# Substitutions in a minibinder against a SAM22-like protein

The target is the stress-induced protein SAM22-like from Senna tora.

Target sequence: MSLNVITVEKEYTLAVPRAKLFKFLTNDLHQPPTPSSNAIHSVQHFGDHKKININVSGGETHSVLGKLEEIDEANFGYKYSVVEAKDFPDKVEKTTHNVKLLEGPNGGTIAKDTVSYFYKGDVPPTDFKAAQDKVHGILKHLDAHLMAN

Starting binder: MSTQIRLKWKPIKIEKLGNGRTRYTFELTIDINGKEFIIIADVDVPDDDNPDSEALSLALEKAFKLLPKVLAQQ

This is the structural model for those sequences.
């Protein structure tokens, strides 16, 4: 039986310059934390997948088990997939993300994230708000972190 | 046969309300296997440094809430 899919384009306006954000998301996020990049709690490798634990405010971590699929440095683009995350929407088996970073206002970034949610069954999940708010919160936290460091 | 759903928004009008909030009027599209369901809706968001991102999030929330009704009409 074929999987069903819901595709949504999300857009986030961030203060950090896109080159700094792109380097962080495609390189630093996948490395063990350092004093200058302590937004990352830990990274664990599982074959071609990684579990990335991101520090957020209040001493919490948010985890994502996924795989970086493609990097397009020339266009500030990258693609990744997620098979497990905290607050992952019910019935969703995986998500894919096609991210492009554009120059935003005042030297910042507009991040466009085209997300596809792959789900089973006839009834689509409709409880995406918590998962989307989590992603937005992580990006806002990383934006503040990168602006201060 | 798999179902392919696309949720889109397009802002039409942006108005400062003068009370610390901004109203976004937008076109919401729910596309199911190429068949479009389109409505006009609005949201009011605080005048902060990211009102566009907040408005988009609320617009998509409206689209997700409509989705079961649109699918039931298929």
């Amino acid at each position: 039986m074929s999987l069903n899919v819901i595709t949504v384009e999300k857009e986030y306006t961030l203060a950090v310059p896109r080159a700094k954000l792109f380097k962080f998301l495609t390189n630093d996020l996948h490395q063990p934390p350092t004093p200058s990049s302590n937004a990352i709690h830990s990274v664990q490798h599982f074959g071609d997948h990684k579990k990335i634990n991101i520090n957020v405010s209040g001493g919490e971590t948010h985890s994502v088990l996924g795989k970086l699929e493609e990097i397009d440095e020339a266009n500030f683009g990258y693609k990744y997939s997620v098979v497990e995350a905290k607050d992952f929407p019910d019935k969703v088996e995986k998500t894919t993300h096609n991210v492009k970073l554009l120059e935003g206002p005042n030297g910042g970034t507009i991040a466009k994230d085209t997300v596809s949610y792959f789900y089973k069954g006839d009834v689509p999940p409709t409880d995406f708000k918590a998962a989307q708010d989590k992603v937005h919160g992580i990006l806002k936290h990383l934006d503040a972190h990168l602006m201060a460091n | 046969m798999s179902t392919q759903i696309r949720l889109k928004w397009k802002p039409i009008k942006i108005e400062k309300l003068g009370n610390g909030r901004t109203r976004y009027t937008f076109e919401l599209t729910i596309d199911i296997n190429g068949k479009e369901f389109i409505i006009i809706a609005d949201v009011d968001v605080p005048d902060d440094d990211n009102p566009d991102s907040e408005a988009l999030s609320l617009a998509l929330e409206k689209a997700f809430k409509l989705l079961p009704k649109v699918l039931a009409q298929q």

All structures and effects described here come from computation, not from experiment.

(1) Does Ile5Phe compromise recognition of the target, with the starting binder as the reference? Prediction: Yes, severely. In the binder's first strand, Ile5 makes backbone hydrogen bonds with target Val5 and Thr7 and rests against target Ile6. With phenylalanine, no reliable binding pose emerges, possibly because the ring does not fit beside the paired strands.

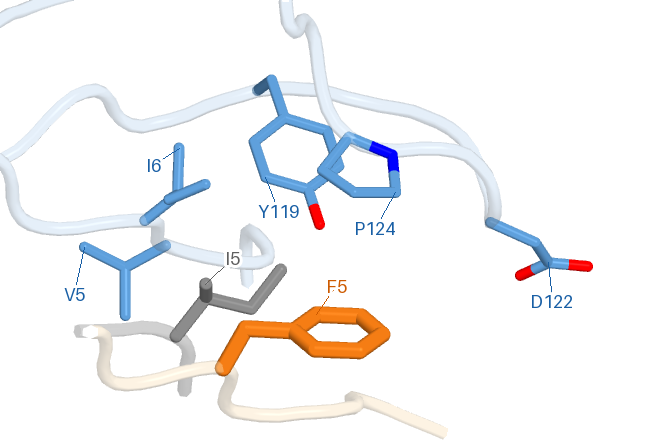
Ile5Phe near target Val5, Ile6 and Tyr119, with the old side chain gray, the new one orange and target residues blue. In every panel, a dashed line is a polar contact in that particular model; the text follows the consensus of the predictions, so the two can differ.

(2) Does Phe64Pro leave binding better or worse than the reference? Prediction: Far worse. Phe64 reaches from the binder's helix to target Ile6 and Phe128. The proline variant cannot be placed with confidence, probably because it both removes a nonpolar ring and disrupts the helix.

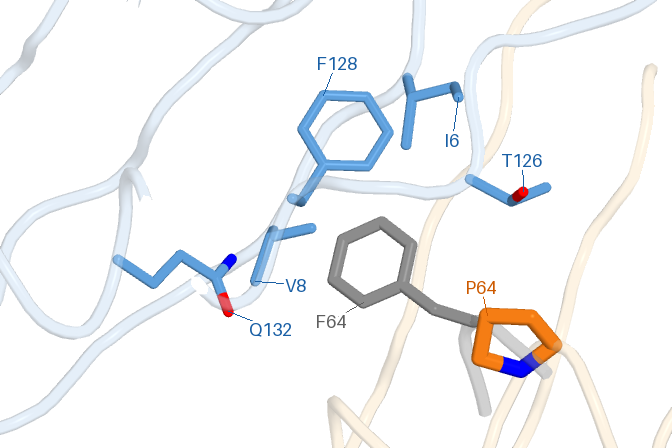
Phe64Pro laid onto the earlier pose, near target Ile6, Val8 and Phe128.

(3) What is the call on Glu54Tyr: keep, cut or indifferent? Prediction: Keep; binding improves greatly, and this design becomes the reference. Neither residue at this helix position touches the target consistently, although binder Leu60 gains a contact with target Thr126. The contacts do not explain so large a gain.

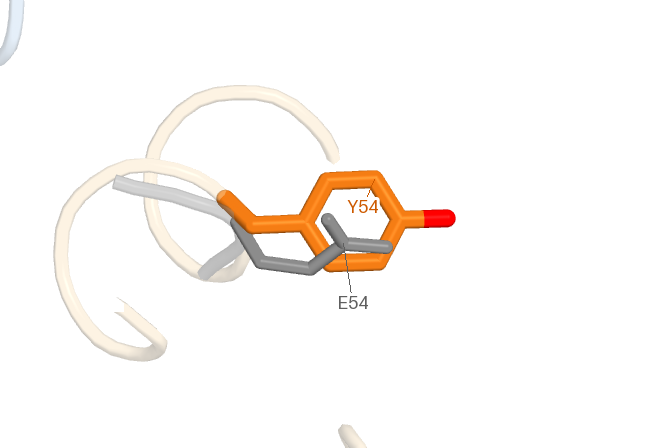
Glu54Tyr, with the old binder laid onto the new pose and no target residue close enough to draw.

(4) Does Phe64Tyr compromise recognition? Prediction: Yes, greatly. In the current reference, Phe64 lies against target Pro124 and Thr126. Tyrosine trades that packing for a hydrogen bond to the backbone of target Val123. Binder Leu60 loses target Thr126, while binder Asp52 meets target Lys10. The new polar bond apparently fails to repay the lost packing.

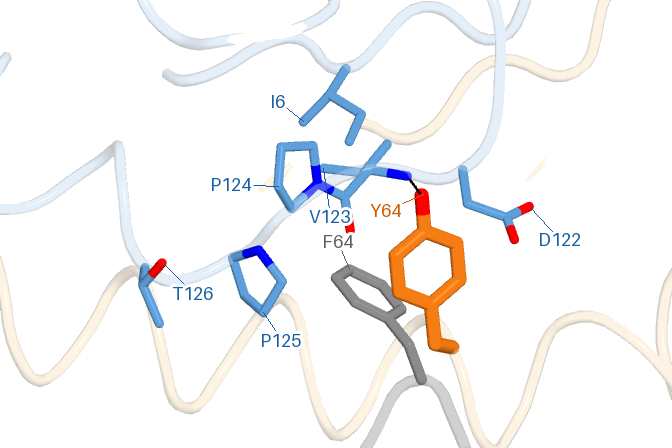
Phe64Tyr near target Val123, Pro124 and Thr126.

(5) Is binding better or worse with Lys62Tyr? Prediction: Much worse. Neither side chain at this helix position holds a target contact, yet binder Ile5 loses its backbone bond to target Val5, and binder Leu7 leaves target Ile6. This suggests an indirect disturbance of the strand pairing.

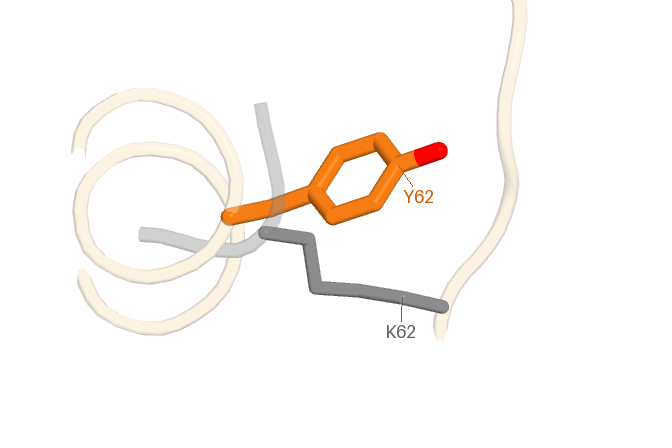
Lys62Tyr, with the old binder laid onto the new pose and no target residue in range.

(6) Should Asp52Gly be kept or cut, or does it not matter? Prediction: Cut; binding worsens sharply. Asp52, in the binder's helix, forms a salt bridge with target Lys129, whereas glycine makes no lasting contact. Target Ile6 also exchanges binder Leu7 for Phe64. Both the lost charge and glycine's flexibility may contribute.

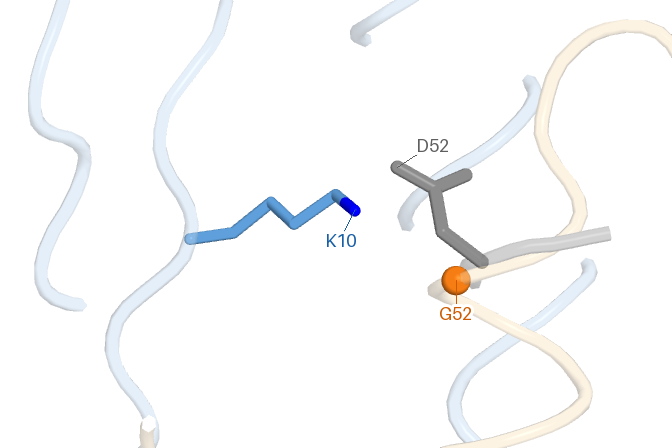
Asp52Gly near target Lys10, with the old binder laid onto the new pose.

(7) Does Asp49Glu compromise recognition? Prediction: No, recognition improves. In a binder loop, Asp49 has no stable target partner, but glutamate forms a salt bridge with target Lys129, plausibly because its extra methylene supplies the reach. Target Glu9 gains a backbone bond with binder Leu7 and packing from binder Lys8. Binder Ser53 meets target Gln132, though binder Leu60 loses target Thr126. The reference now carries Asp49Glu/Glu54Tyr.

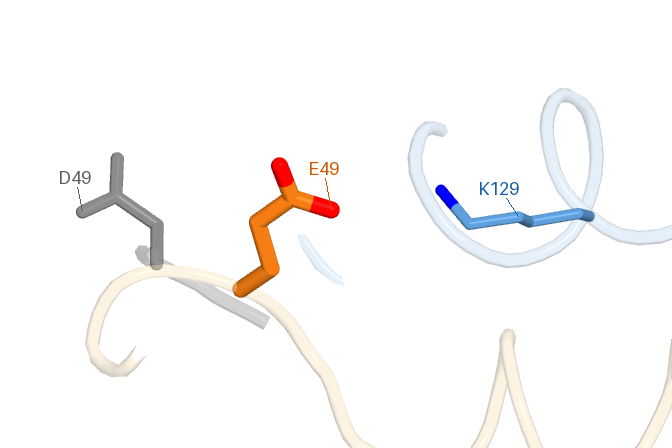
Asp49Glu near target Lys129, with the old binder laid onto the new pose.

(8) Does Thr3Leu leave binding better or worse than the reference? Prediction: Worse. Both residues, early in the binder's first strand, make the same contacts with target Asn4 and Val5. Binder Arg6 gains target Thr7 and Glu9, while binder Ser53 loses target Gln132. These mixed changes offer no clear cause.

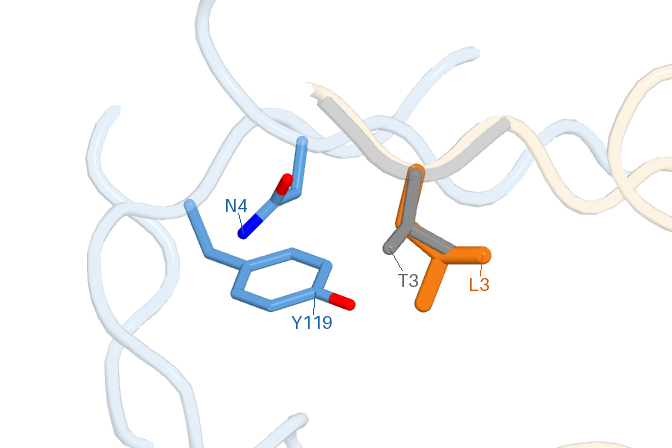
Thr3Leu near target Asn4 and Tyr119.

(9) What is the call on Leu56Ala: keep, cut or indifferent? Prediction: Cut; binding is far weaker. From the binder's helix, Leu56 touches both Val8 in the target's strand and Phe128 in its helix. Alanine reaches neither, and binder Leu7 and Lys8 lose target Glu9. A methyl group seems too small to span this nonpolar patch.

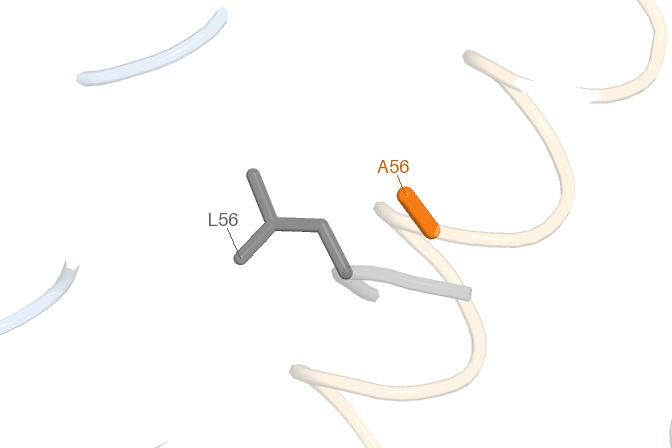
Leu56Ala, with the old binder laid onto the new pose and no target residue near enough to show.

(10) Does Ile5Asn compromise recognition? Prediction: Yes, severely. Binder Ile5 pairs with the target strand and covers target Ile6, but the asparagine variant yields no dependable pose. Asparagine is polar and less suited to strands, which may undermine both roles.

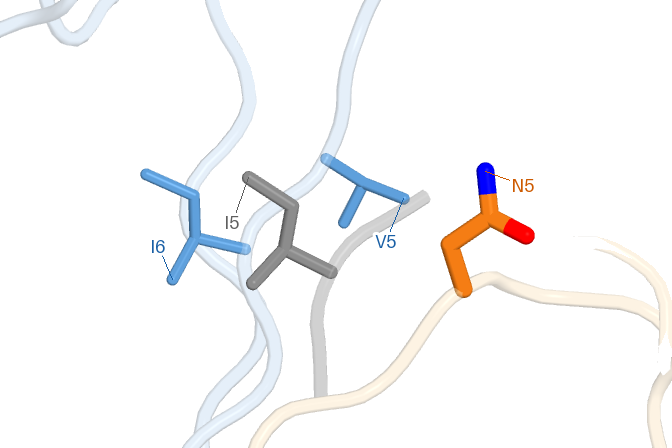
Ile5Asn laid onto the earlier pose, near target Val5 and Ile6.

(11) Is binding better or worse with Leu60Tyr? Prediction: Far worse. In the binder's helix, Leu60 sits against target Ile6 and Phe128. Tyrosine keeps both, adds target Val123, Pro125 and Thr126, and hydrogen bonds to the backbone of target Pro124. The added contacts do not explain the loss; accommodating a bulky, partly polar ring may cost more than they return.

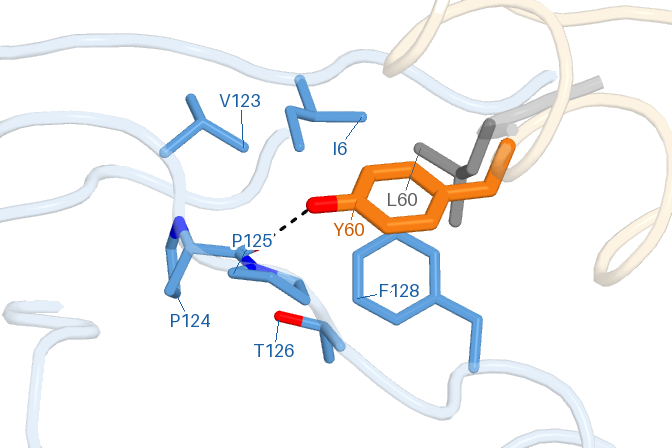
Leu60Tyr near target Ile6, Phe128 and the stretch from Val123 to Thr126.

(12) Should Asn50Gln be kept or cut, or does it not matter? Prediction: Cut; binding worsens. Binder loop residue Asn50 touches target His136, a contact glutamine lacks. The pose shifts, bringing binder Leu7 and Trp9 onto target Phe128, but the contacts with target Glu9 and the bridge from binder Glu49 to target Lys129 disappear. The shorter amide may help seat the loop.

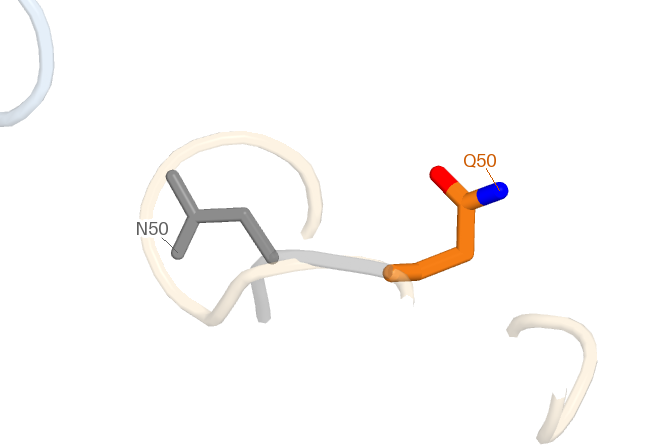
Asn50Gln, with the old binder laid onto the new pose and no target residue in range.

(13) Does Leu56Tyr compromise recognition? Prediction: Yes, greatly. Tyrosine retains leucine's contacts with target Val8 and Phe128 and adds target Gln132, which binder Ser53 loses. Taken with the alanine result, this suggests that the site needs a particular size and shape, and extra bulk does not help.

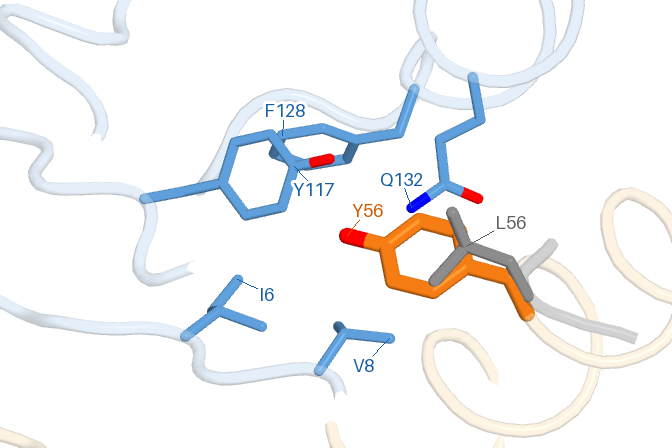
Leu56Tyr near target Val8, Phe128 and Gln132.

(14) Does Leu7Ile leave binding better or worse than the reference? Prediction: Worse. In the binder's first strand, Leu7 makes backbone bonds with target Thr7 and Glu9 and leans on target Val8. Isoleucine adds target Ile6 but drops the bond to Glu9. Branching nearer the backbone may loosen this end of the pairing.

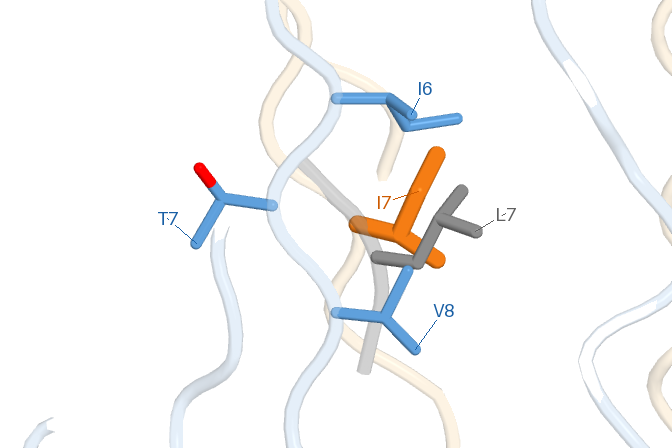
Leu7Ile near target Ile6, Thr7 and Val8.

(15) What is the call on Leu7Lys: keep, cut or indifferent? Prediction: Cut; binding is much poorer. Where leucine pairs with the target strand and covers target Val8, lysine gives no trustworthy pose. Burying a charge beside that nonpolar residue is probably costly.

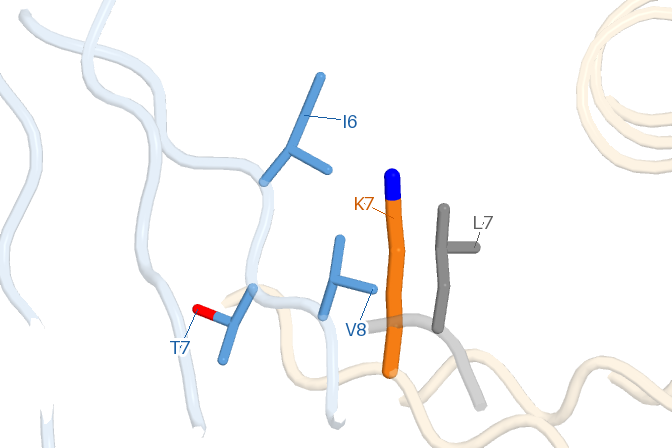
Leu7Lys laid onto the earlier pose, near target Ile6, Thr7 and Val8.

(16) Does Ile5Leu compromise recognition? Prediction: Yes, severely. Leucine preserves the backbone bonds to target Val5 and Thr7 and the packing against target Ile6, while binder Phe64 gains target Thr126. The contacts leave the loss unexplained. All three replacements for binder Ile5 lack its strand-favoring beta branch, so that shape may matter.

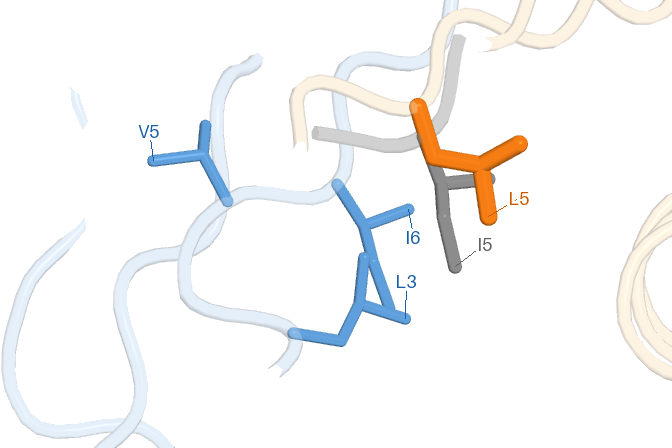
Ile5Leu near target Leu3, Val5 and Ile6.

(17) Is binding better or worse with Trp9His? Prediction: Far worse. Trp9, in the binder's first strand, covers target Val8, while the smaller, more polar histidine holds no target contact. Binder Arg6 gains packing with target Thr7 and a salt bridge with target Glu9, apparently too little to replace the large ring.

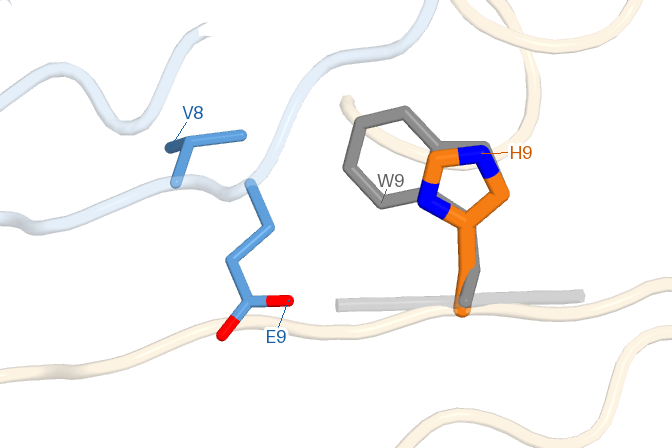
Trp9His near target Val8 and Glu9.

(18) Should Leu56Lys be kept or cut, or does it not matter? Prediction: Cut; binding worsens greatly. Lysine gives up target Val8 and Phe128 for a salt bridge with target Glu11. The pose shifts, and binder Ser53 bonds to target Thr13, but the binder's strand loses its contacts with target Glu9, and binder Trp9 leaves target Val8. The charge pair seems a poor exchange for leucine's nonpolar fit.

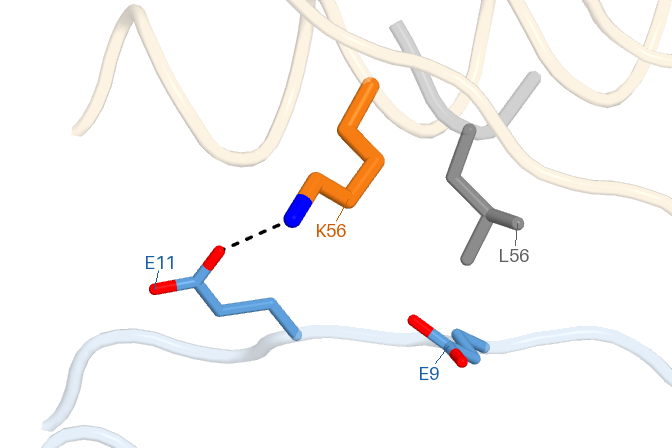
Leu56Lys near target Glu9 and Glu11, with the old binder laid onto the new pose.

The best design overall is Asp49Glu/Glu54Tyr, which has a confidently modelled interface and is predicted to bind far better than the start.

Final binder: MSTQIRLKWKPIKIEKLGNGRTRYTFELTIDINGKEFIIIADVDVPDDENPDSYALSLALEKAFKLLPKVLAQQ

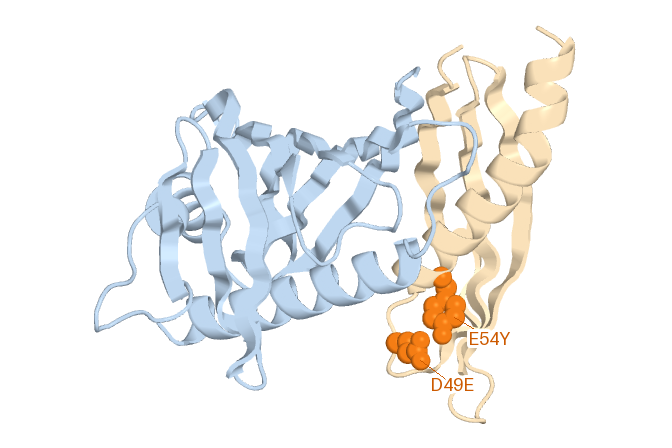
The final complex, with the target pale blue, the binder pale orange and the Asp49Glu/Glu54Tyr side chains as orange spheres.

The predictions favor a binder strand whose positions 3, 5 and 7 pair with the backbone of target Val5, Thr7 and Glu9, with threonine preferred to leucine at position 3. The target's nonpolar Ile6, Val8 and Phe128 call for closely fitted hydrophobic side chains: binder Ile5, Leu7 and Trp9 on the strand, and Leu56, Leu60 and Phe64 on the helix.

Along the target's helix, the predictions favor more polar partners. Binder Glu49 bridges to target Lys129, binder Asn50 meets target His136, and aspartate is preferred to glycine at binder position 52. In the final model, binder Tyr54 also rests on target Lys129, and binder Ser53 hydrogen bonds to target Asp133.

The predictions disfavor charge, added polarity, proline or changes in size at the hydrophobic positions tested, and even swaps between leucine and isoleucine in the strand. They also disfavor tyrosine at binder position 62, although it makes no lasting contact with the target.